The target is the bacterial carbon monoxide dehydrogenase subunit CoxG.

Target sequence: MEMNGSQHIQAAQAIVWKALLDPAVLKDCVPGCQELTGTTETGFEATVVQRVGPVKATFKGTVTLDQLNEPVGLVLQGEGKGGAAGFAKGNARVTLTPSEEGTVLVYQVEAHIGGKLAQLGSRLIDGFAKKMADDFFQRFKTAVENRPVEA

Starting minibinder: DSEPDLDKMSLSELRRLLREAMMGGGESEGDEKMEKIAEEVLASFPDESDRESLKSKIELAVALRAMMPFIALLFQ

Folding the sequences together gives this model.
Amino acid sequence: MEMNGSQHIQAAQAIVWKALLDPAVLKDCVPGCQELTGTTETGFEATVVQRVGPVKATFKGTVTLDQLNEPVGLVLQGEGKGGAAGFAKGNARVTLTPSEEGTVLVYQVEAHIGGKLAQLGSRLIDGFAKKMADDFFQRFKTAVENRPVEA
Amino acid sequence: DSEPDLDKMSLSELRRLLREAMMGGGESEGDEKMEKIAEEVLASFPDESDRESLKSKIELAVALRAMMPFIALLFQ
């Protein structure tokens, strides 16, 4: 699947850049995230758990950062496994551009979901992806705009 | 083994679990597009003959919920 979009974030470009790379911020933007560790040099590892009734699923994955051009842009590459259910793999290009009242974040994402998960059908998968992207960026925008700037 | 197994749940309960798995909790309330997709998916499992498919869909939907936040991490 492919997704493109943009967000206008009312914060200075440097603040947005720092937040993009801050695992504490990212963990708060990912529902169900139990652990998110790592650095920009090693990449990040995440464990996400979701539970509905008696059903529990765990997804573990990694994200590596590439082409870092602080504070303008970067490339993210990620992959992960959900056990017997399947896997996800993808990449994103993120670009930050200063604006009169903040920063414009533009993203281009390409992702592939495989294994038994593909049996859910493209409409459901794309719907979840859109919902999660909207939710993530709304949480990210809110976290960055309301974050106290303290040195 | 403290909670009901999917095998022990009624068809009605299984359909409710699948809806919950597809709709998610809280943060994107009022997502009419997802709600319509969920109703269409549920309409394909009306009978007891669909029980095994319904159980499989529930497990996969919950797994997708766990995976999708990781995909969103790529959207930064």
């Amino acid at each position: 699947m492919e997704m493109n979009g943009s967000q206008h974030i009312q914060a200075a470009q440097a603040i947005v850049w720092k937040a993009l790379l801050d695992p504490a911020v990212l963990k708060d933007c990912v529902p169900g995230c139990q652990e998110l560790t790592g650095t920009t040099e090693t990449g990040f590892e995440a464990t996400v758990v979701q539970r509905v009734g008696p059903v529990k699923a765990t997804f573990k994955g990694t994200v590596t950062l590439d082409q870092l051009n602080e504070p303008v842009g970067l490339v993210l590459q990620g992959e992960g496994k959900g056990g017997a259910a399947g896997f996800a793999k993808g990449n994103a290009r993120v670009t930050l551009t200063p604006s009169e009242e903040g920063t414009v974040l533009v993203y281009q994402v390409e992702a592939h979901i495989g294994g038994k998960l593909a049996q859910l059908g493209s409409r459901l998968i794309d719907g979840f992806a859109k919902k999660m992207a909207d939710d993530f960026f709304q949480r990210f925008k809110t976290a960055v705009e309301n974050r106290p700037v303290e040195a | 083994d403290s909670e009901p197994d999917l095998d022990k749940m009624s068809l009605s309960e299984l359909r409710r679990l699948l809806r919950e798995a597809m709709m998610g909790g809280g943060e994107s309330e009022g997502d009419e597009k997802m709600e319509k997709i969920a109703e269409e998916v549920l309409a394909s499992f009306p009978d007891e003959s669909d029980r095994e498919s319904l159980k499989s869909k529930i497990e996969l939907a919950v797994a997708l919920r766990a995976m999708m936040p990781f995909i969103a991490l790529l959207f930064q």

Every structure and change in binding described here is a computer prediction, not a measurement.

What does P69K do to the starting design? The binder's P69 sits in its fourth helix, against target residues V30, P31, V48 and M132. The mutation is predicted to boost binding, and it is carried forward. Lysine keeps V30 and M132, trades V48 for Q50 and hydrogen-bonds to the backbone of P31. That bond may help, as may removing proline, which cannot donate the backbone hydrogen bond a helix normally uses.

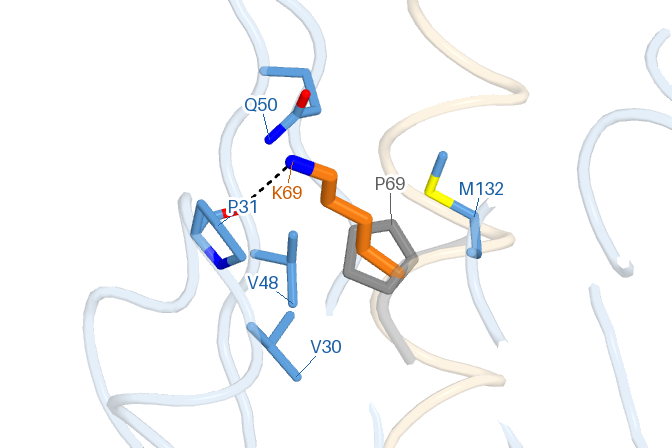
P69K beside target V30, P31, V48, Q50 and M132, with the old side chain in gray, the new one in orange and the target's residues in blue. Each close-up shows one of several predicted models, with close polar atoms joined by dashes; the text counts only contacts that most of the models share.

What happens with A61V/K69A? In the same binder helix, A61 only grazes target L120 and F128, while K69 holds the contacts just described. The pair is predicted to bind better and becomes the best design so far. V61 rests against F128, and A69 makes little contact with anything. The lysine's hydrogen bond is therefore dispensable in this combination. Valine's extra hydrophobic surface and alanine's liking for helices are both plausible reasons, but their effects cannot be separated.

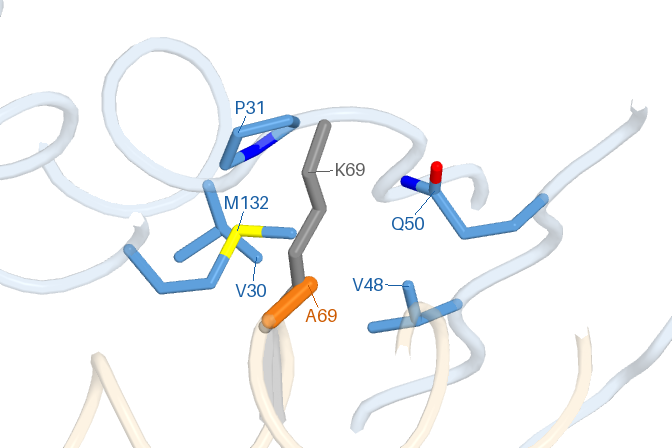
K69A near target V30, P31, V48, Q50 and M132.

Does S2G make a difference? The binder's S2, at the start of the first helix, has no consistent contact with the target. Predicted binding is about the same, so serine stays. Glycine finds no partner either.

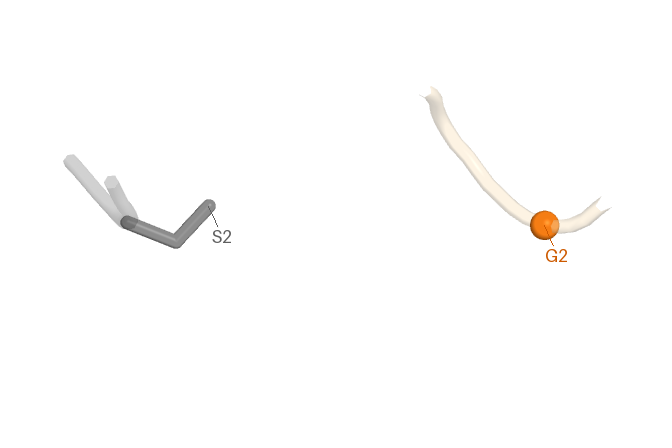
S2G, with the old binder overlaid on the new pose and no target residue near enough to draw.

How does A66S fare? The binder's A66, in the fourth helix, lies against target Q50 and A57. No real change in binding is expected, and the mutation is set aside. Serine touches the same two residues, and its hydroxyl gains no hydrogen bond to the target.

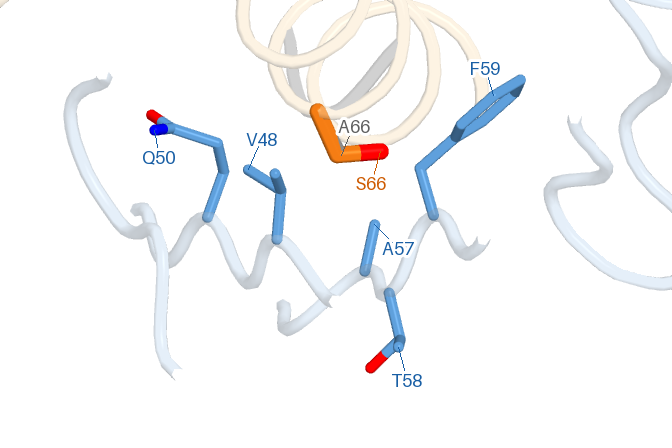
A66S among target V48, Q50, A57, T58 and F59.

What about L6I? In the binder's first helix, L6 leans on target V55. The variant is predicted to bind about as well, and leucine is retained. Isoleucine only brushes P54 and V55, so a snug fit here seems not to be essential.

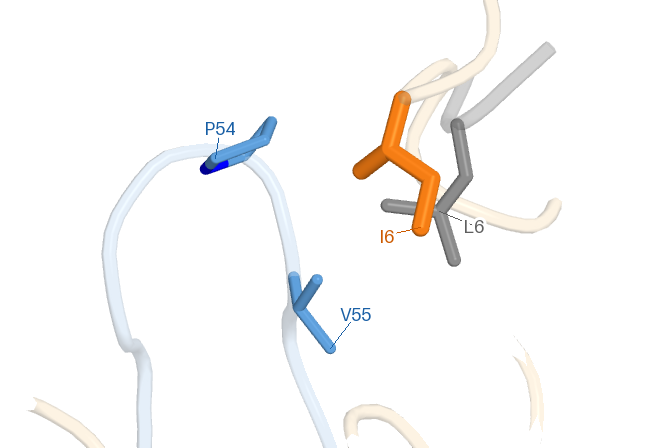
L6I next to target P54 and V55.

What comes of A21R/E40F? The binder's A21, in the second helix, sits against target V52, and E40, in the third, forms a salt bridge with target R123. This variant is expected to be a much weaker binder and is discarded. R21 hardly reaches V52 and G53, F40 hardly reaches R123, and the binder's E20 loses V52. A long, charged side chain probably suits the hydrophobic V52 poorly, and phenylalanine cannot replace a salt bridge. Either mutation, or both, could be responsible.

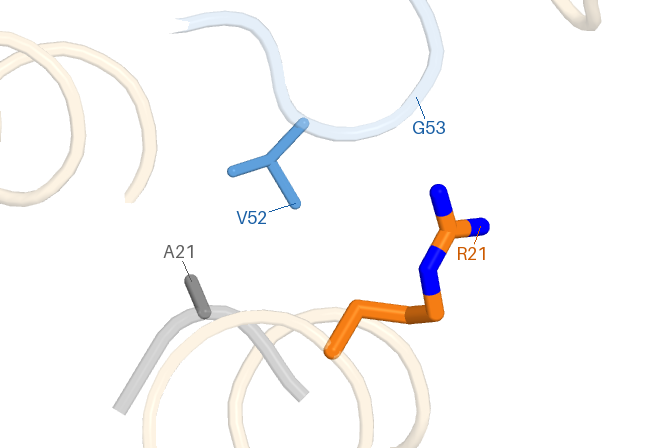
A21R near target V52 and G53, with the old binder overlaid on the new pose.

How does the interface respond to L64I? From the binder's fourth helix, L64 touches L120, L124, I125 and F128 on a target helix. Predicted binding holds steady, and the mutation is not adopted. Isoleucine exchanges L124 for L117 and keeps the other three, suggesting that this hydrophobic patch accepts either shape.

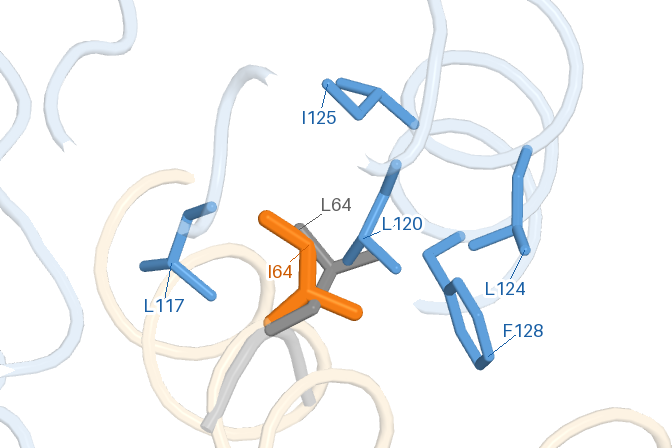
L64I among target L117, L120, L124, I125 and F128.

Where does D5N/L17I lead? The binder's D5, in the first helix, skims target P54, while L17, in the second, rests on V52 and P54. The pair leaves predicted binding essentially unchanged and is dropped. N5 is as loosely engaged as aspartate, and I17 only grazes V52, G53 and P54. The looser packing carries no evident cost in this pairing.

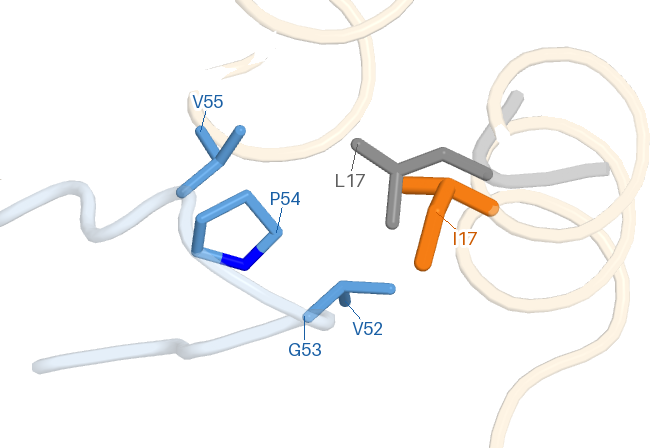
L17I beside target V52, G53, P54 and V55.

And if the mutation is D5E? Again the starting point is an aspartate that scarcely meets target P54. This design is predicted to bind better and takes over as the best design so far. Glutamate settles against P54, and the binder's S2 now meets V55. Since the charge is the same, the likely benefit is the extra methylene, giving a reach that both aspartate and asparagine lack.

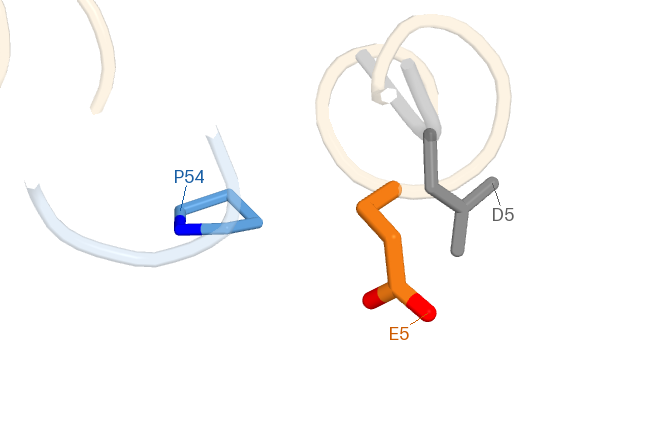
D5E next to target P54.

What does A66S/Q76H bring? The binder's A66 still meets target Q50 and A57, and Q76, at the end of the chain, touches target L26 and L76. The prediction is for similar binding, so neither mutation is kept. Serine preserves alanine's contacts, while histidine adds packing with L20 and F136 and a hydrogen bond to the L20 backbone.

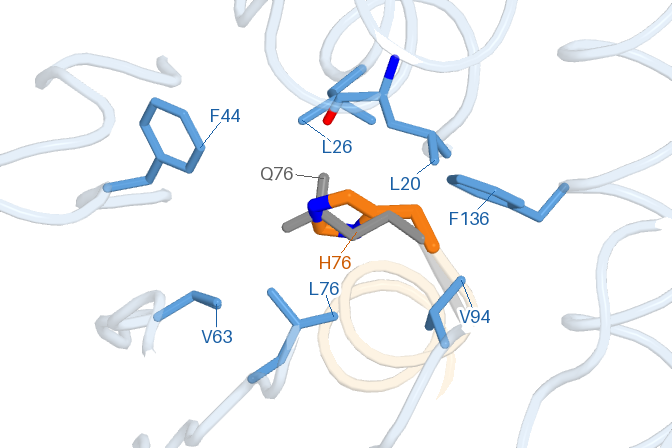
Q76H surrounded by target L20, L26, F44, V63, L76, V94 and F136.

What does Q76H do alone? It replaces the same glutamine, lying against target L26 and L76. Binding is again predicted to be about level, and glutamine remains. Histidine makes the same added contacts as before, so serine was apparently not masking a benefit. The cost of burying a polar ring among hydrophobic residues may offset the new hydrogen bond.

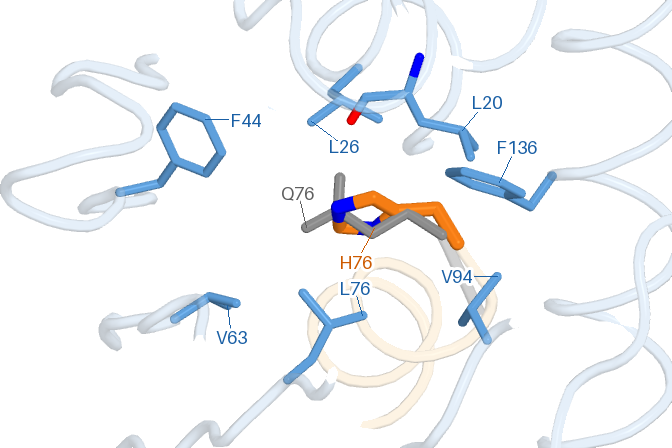
Q76H on its own, amid target L20, L26, F44, V63, L76, V94 and F136.

Does A66S alone behave differently now that the binder carries E5? The alanine's target partners remain Q50 and A57. Once more, predicted binding hardly moves, and alanine stays. Serine keeps both partners, so either small side chain appears to fit.

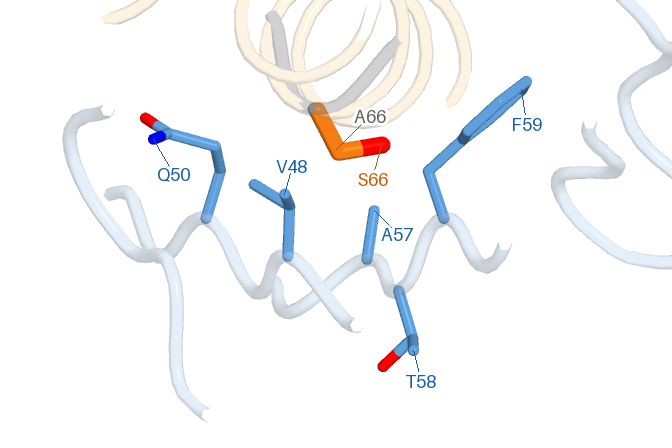
A66S in the E5 design, near target V48, Q50, A57, T58 and F59.

What is the effect of M22F/I71M? The binder's M22, in the second helix, contacts target L124, and I71, in the fourth, contacts target M1 and A88. The variant is expected to be a comparable binder and is not taken forward. F22 adds F128, while M71 keeps A88 but loses M1. A gain and a loss might cancel, or neither may matter much.

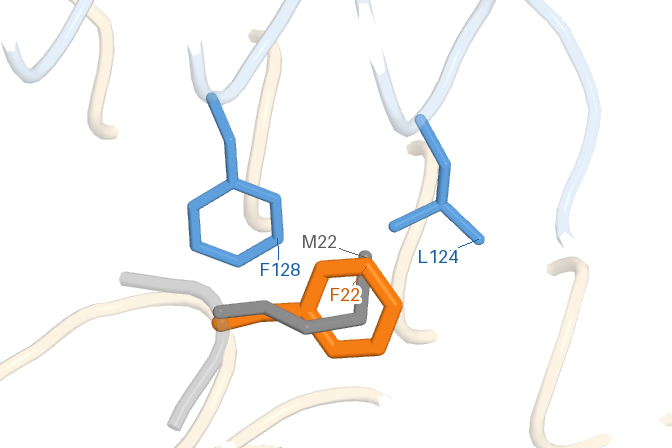
M22F beside target L124 and F128.

How does M68Y play out? The binder's M68, in the fourth helix, nestles among target M1, I113, F128, A129 and M132. The mutation is predicted to diminish binding, so methionine is kept. Tyrosine loses I113 but touches I125 and hydrogen-bonds to its backbone. Nearby, the binder's L64 loses L124 and I71 loses A88, though other contacts form. A rigid ring with a polar tip probably fits this hydrophobic pocket less well than flexible methionine.

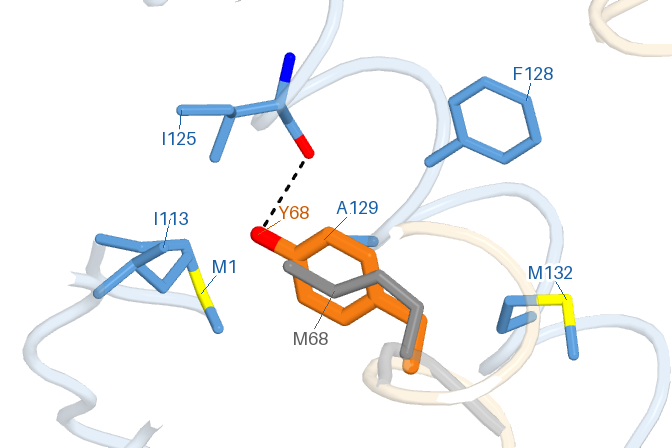
M68Y among target M1, I113, I125, F128, A129 and M132.

What follows from A63P? The binder's A63, also in the fourth helix, makes only faint contact with target A57, A85 and L117. Predicted binding is little changed, and alanine is retained. Proline packs against all three, which may compensate for the strain it usually puts on a helix.

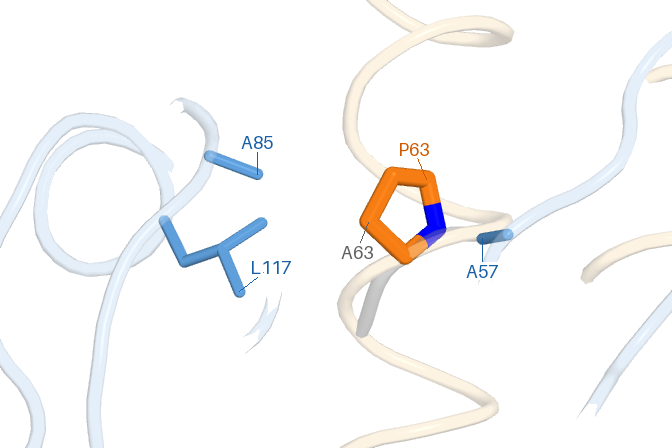
A63P near target A57, A85 and L117.

Does G30S matter? G30 lies in a binder loop with no lasting target contact. The variant is predicted to bind much as before and is left behind. Serine does not engage the target either, which probably explains the indifference.

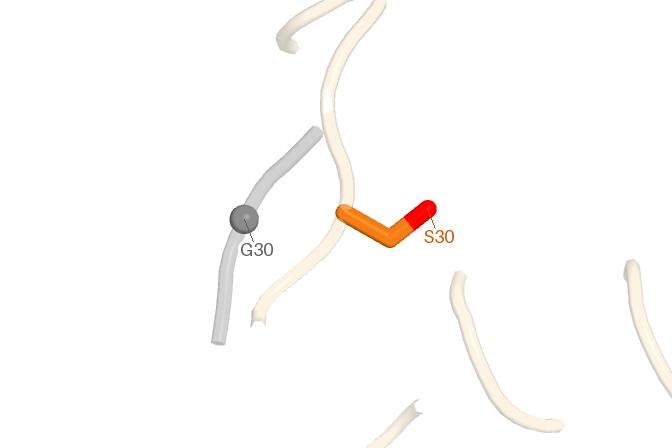
G30S, with no target residue close enough to be shown.

What does L6W do? The binder's L6 rests on target V55, as it did before the isoleucine step. This variant is predicted to bind worse and is not kept. Tryptophan touches both P54 and V55, and the binder's M9 reaches P54, but S2 loses V55. The contacts alone do not explain the drop. Since isoleucine was tolerated, the large ring may simply be too bulky here.

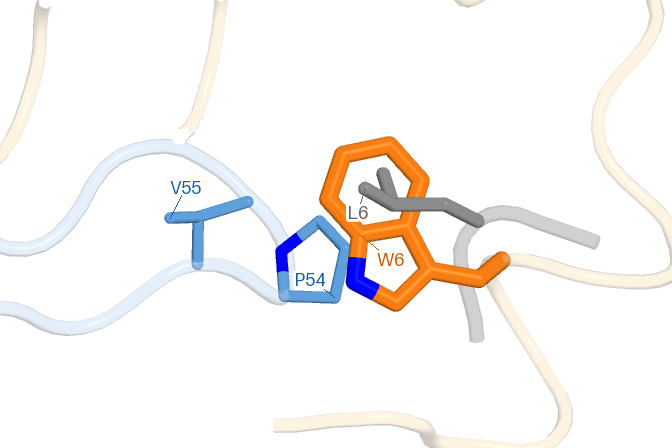
L6W against target P54 and V55.

The best design overall carries D5E/A61V/P69A, with position 69 reached by way of lysine. It is expected to be a much stronger binder than the starting design, and its interface is predicted with confidence.

Final sequence: DSEPELDKMSLSELRRLLREAMMGGGESEGDEKMEKIAEEVLASFPDESDRESLKSKIELVVALRAMMAFIALLFQ

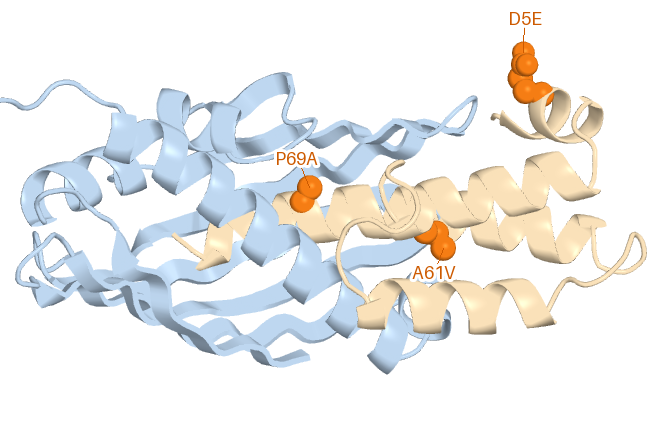
The final complex, with the target in pale blue, the binder in pale orange and side chains that differ from the start as orange spheres.

So what does CoxG want from a binder? The predictions favor a fourth helix that lays hydrophobic side chains along the target's helices and strands. The binder's V61 and L64 meet target F128, M67 and M68 meet I113, and F70, L73, L74 and F75 reach residues such as F59, V63, V109 and F137, although several of these positions were never varied. Methionine is preferred to tyrosine at 68, leucine or isoleucine serves at 64, and alanine or serine at 66. At 69, lysine is favored over proline, and alanine does better still when paired with V61.

Around the target's V52, P54 and V55, the predictions favor glutamate's reach at binder position 5 and a medium aliphatic side chain at 6, avoiding tryptophan. They also favor keeping the small A21 and the salt bridge from E40 to target R123, though these were only changed together. Extra contacts are not enough in themselves: the new hydrogen bonds from H76 and Y68 bring no predicted gain.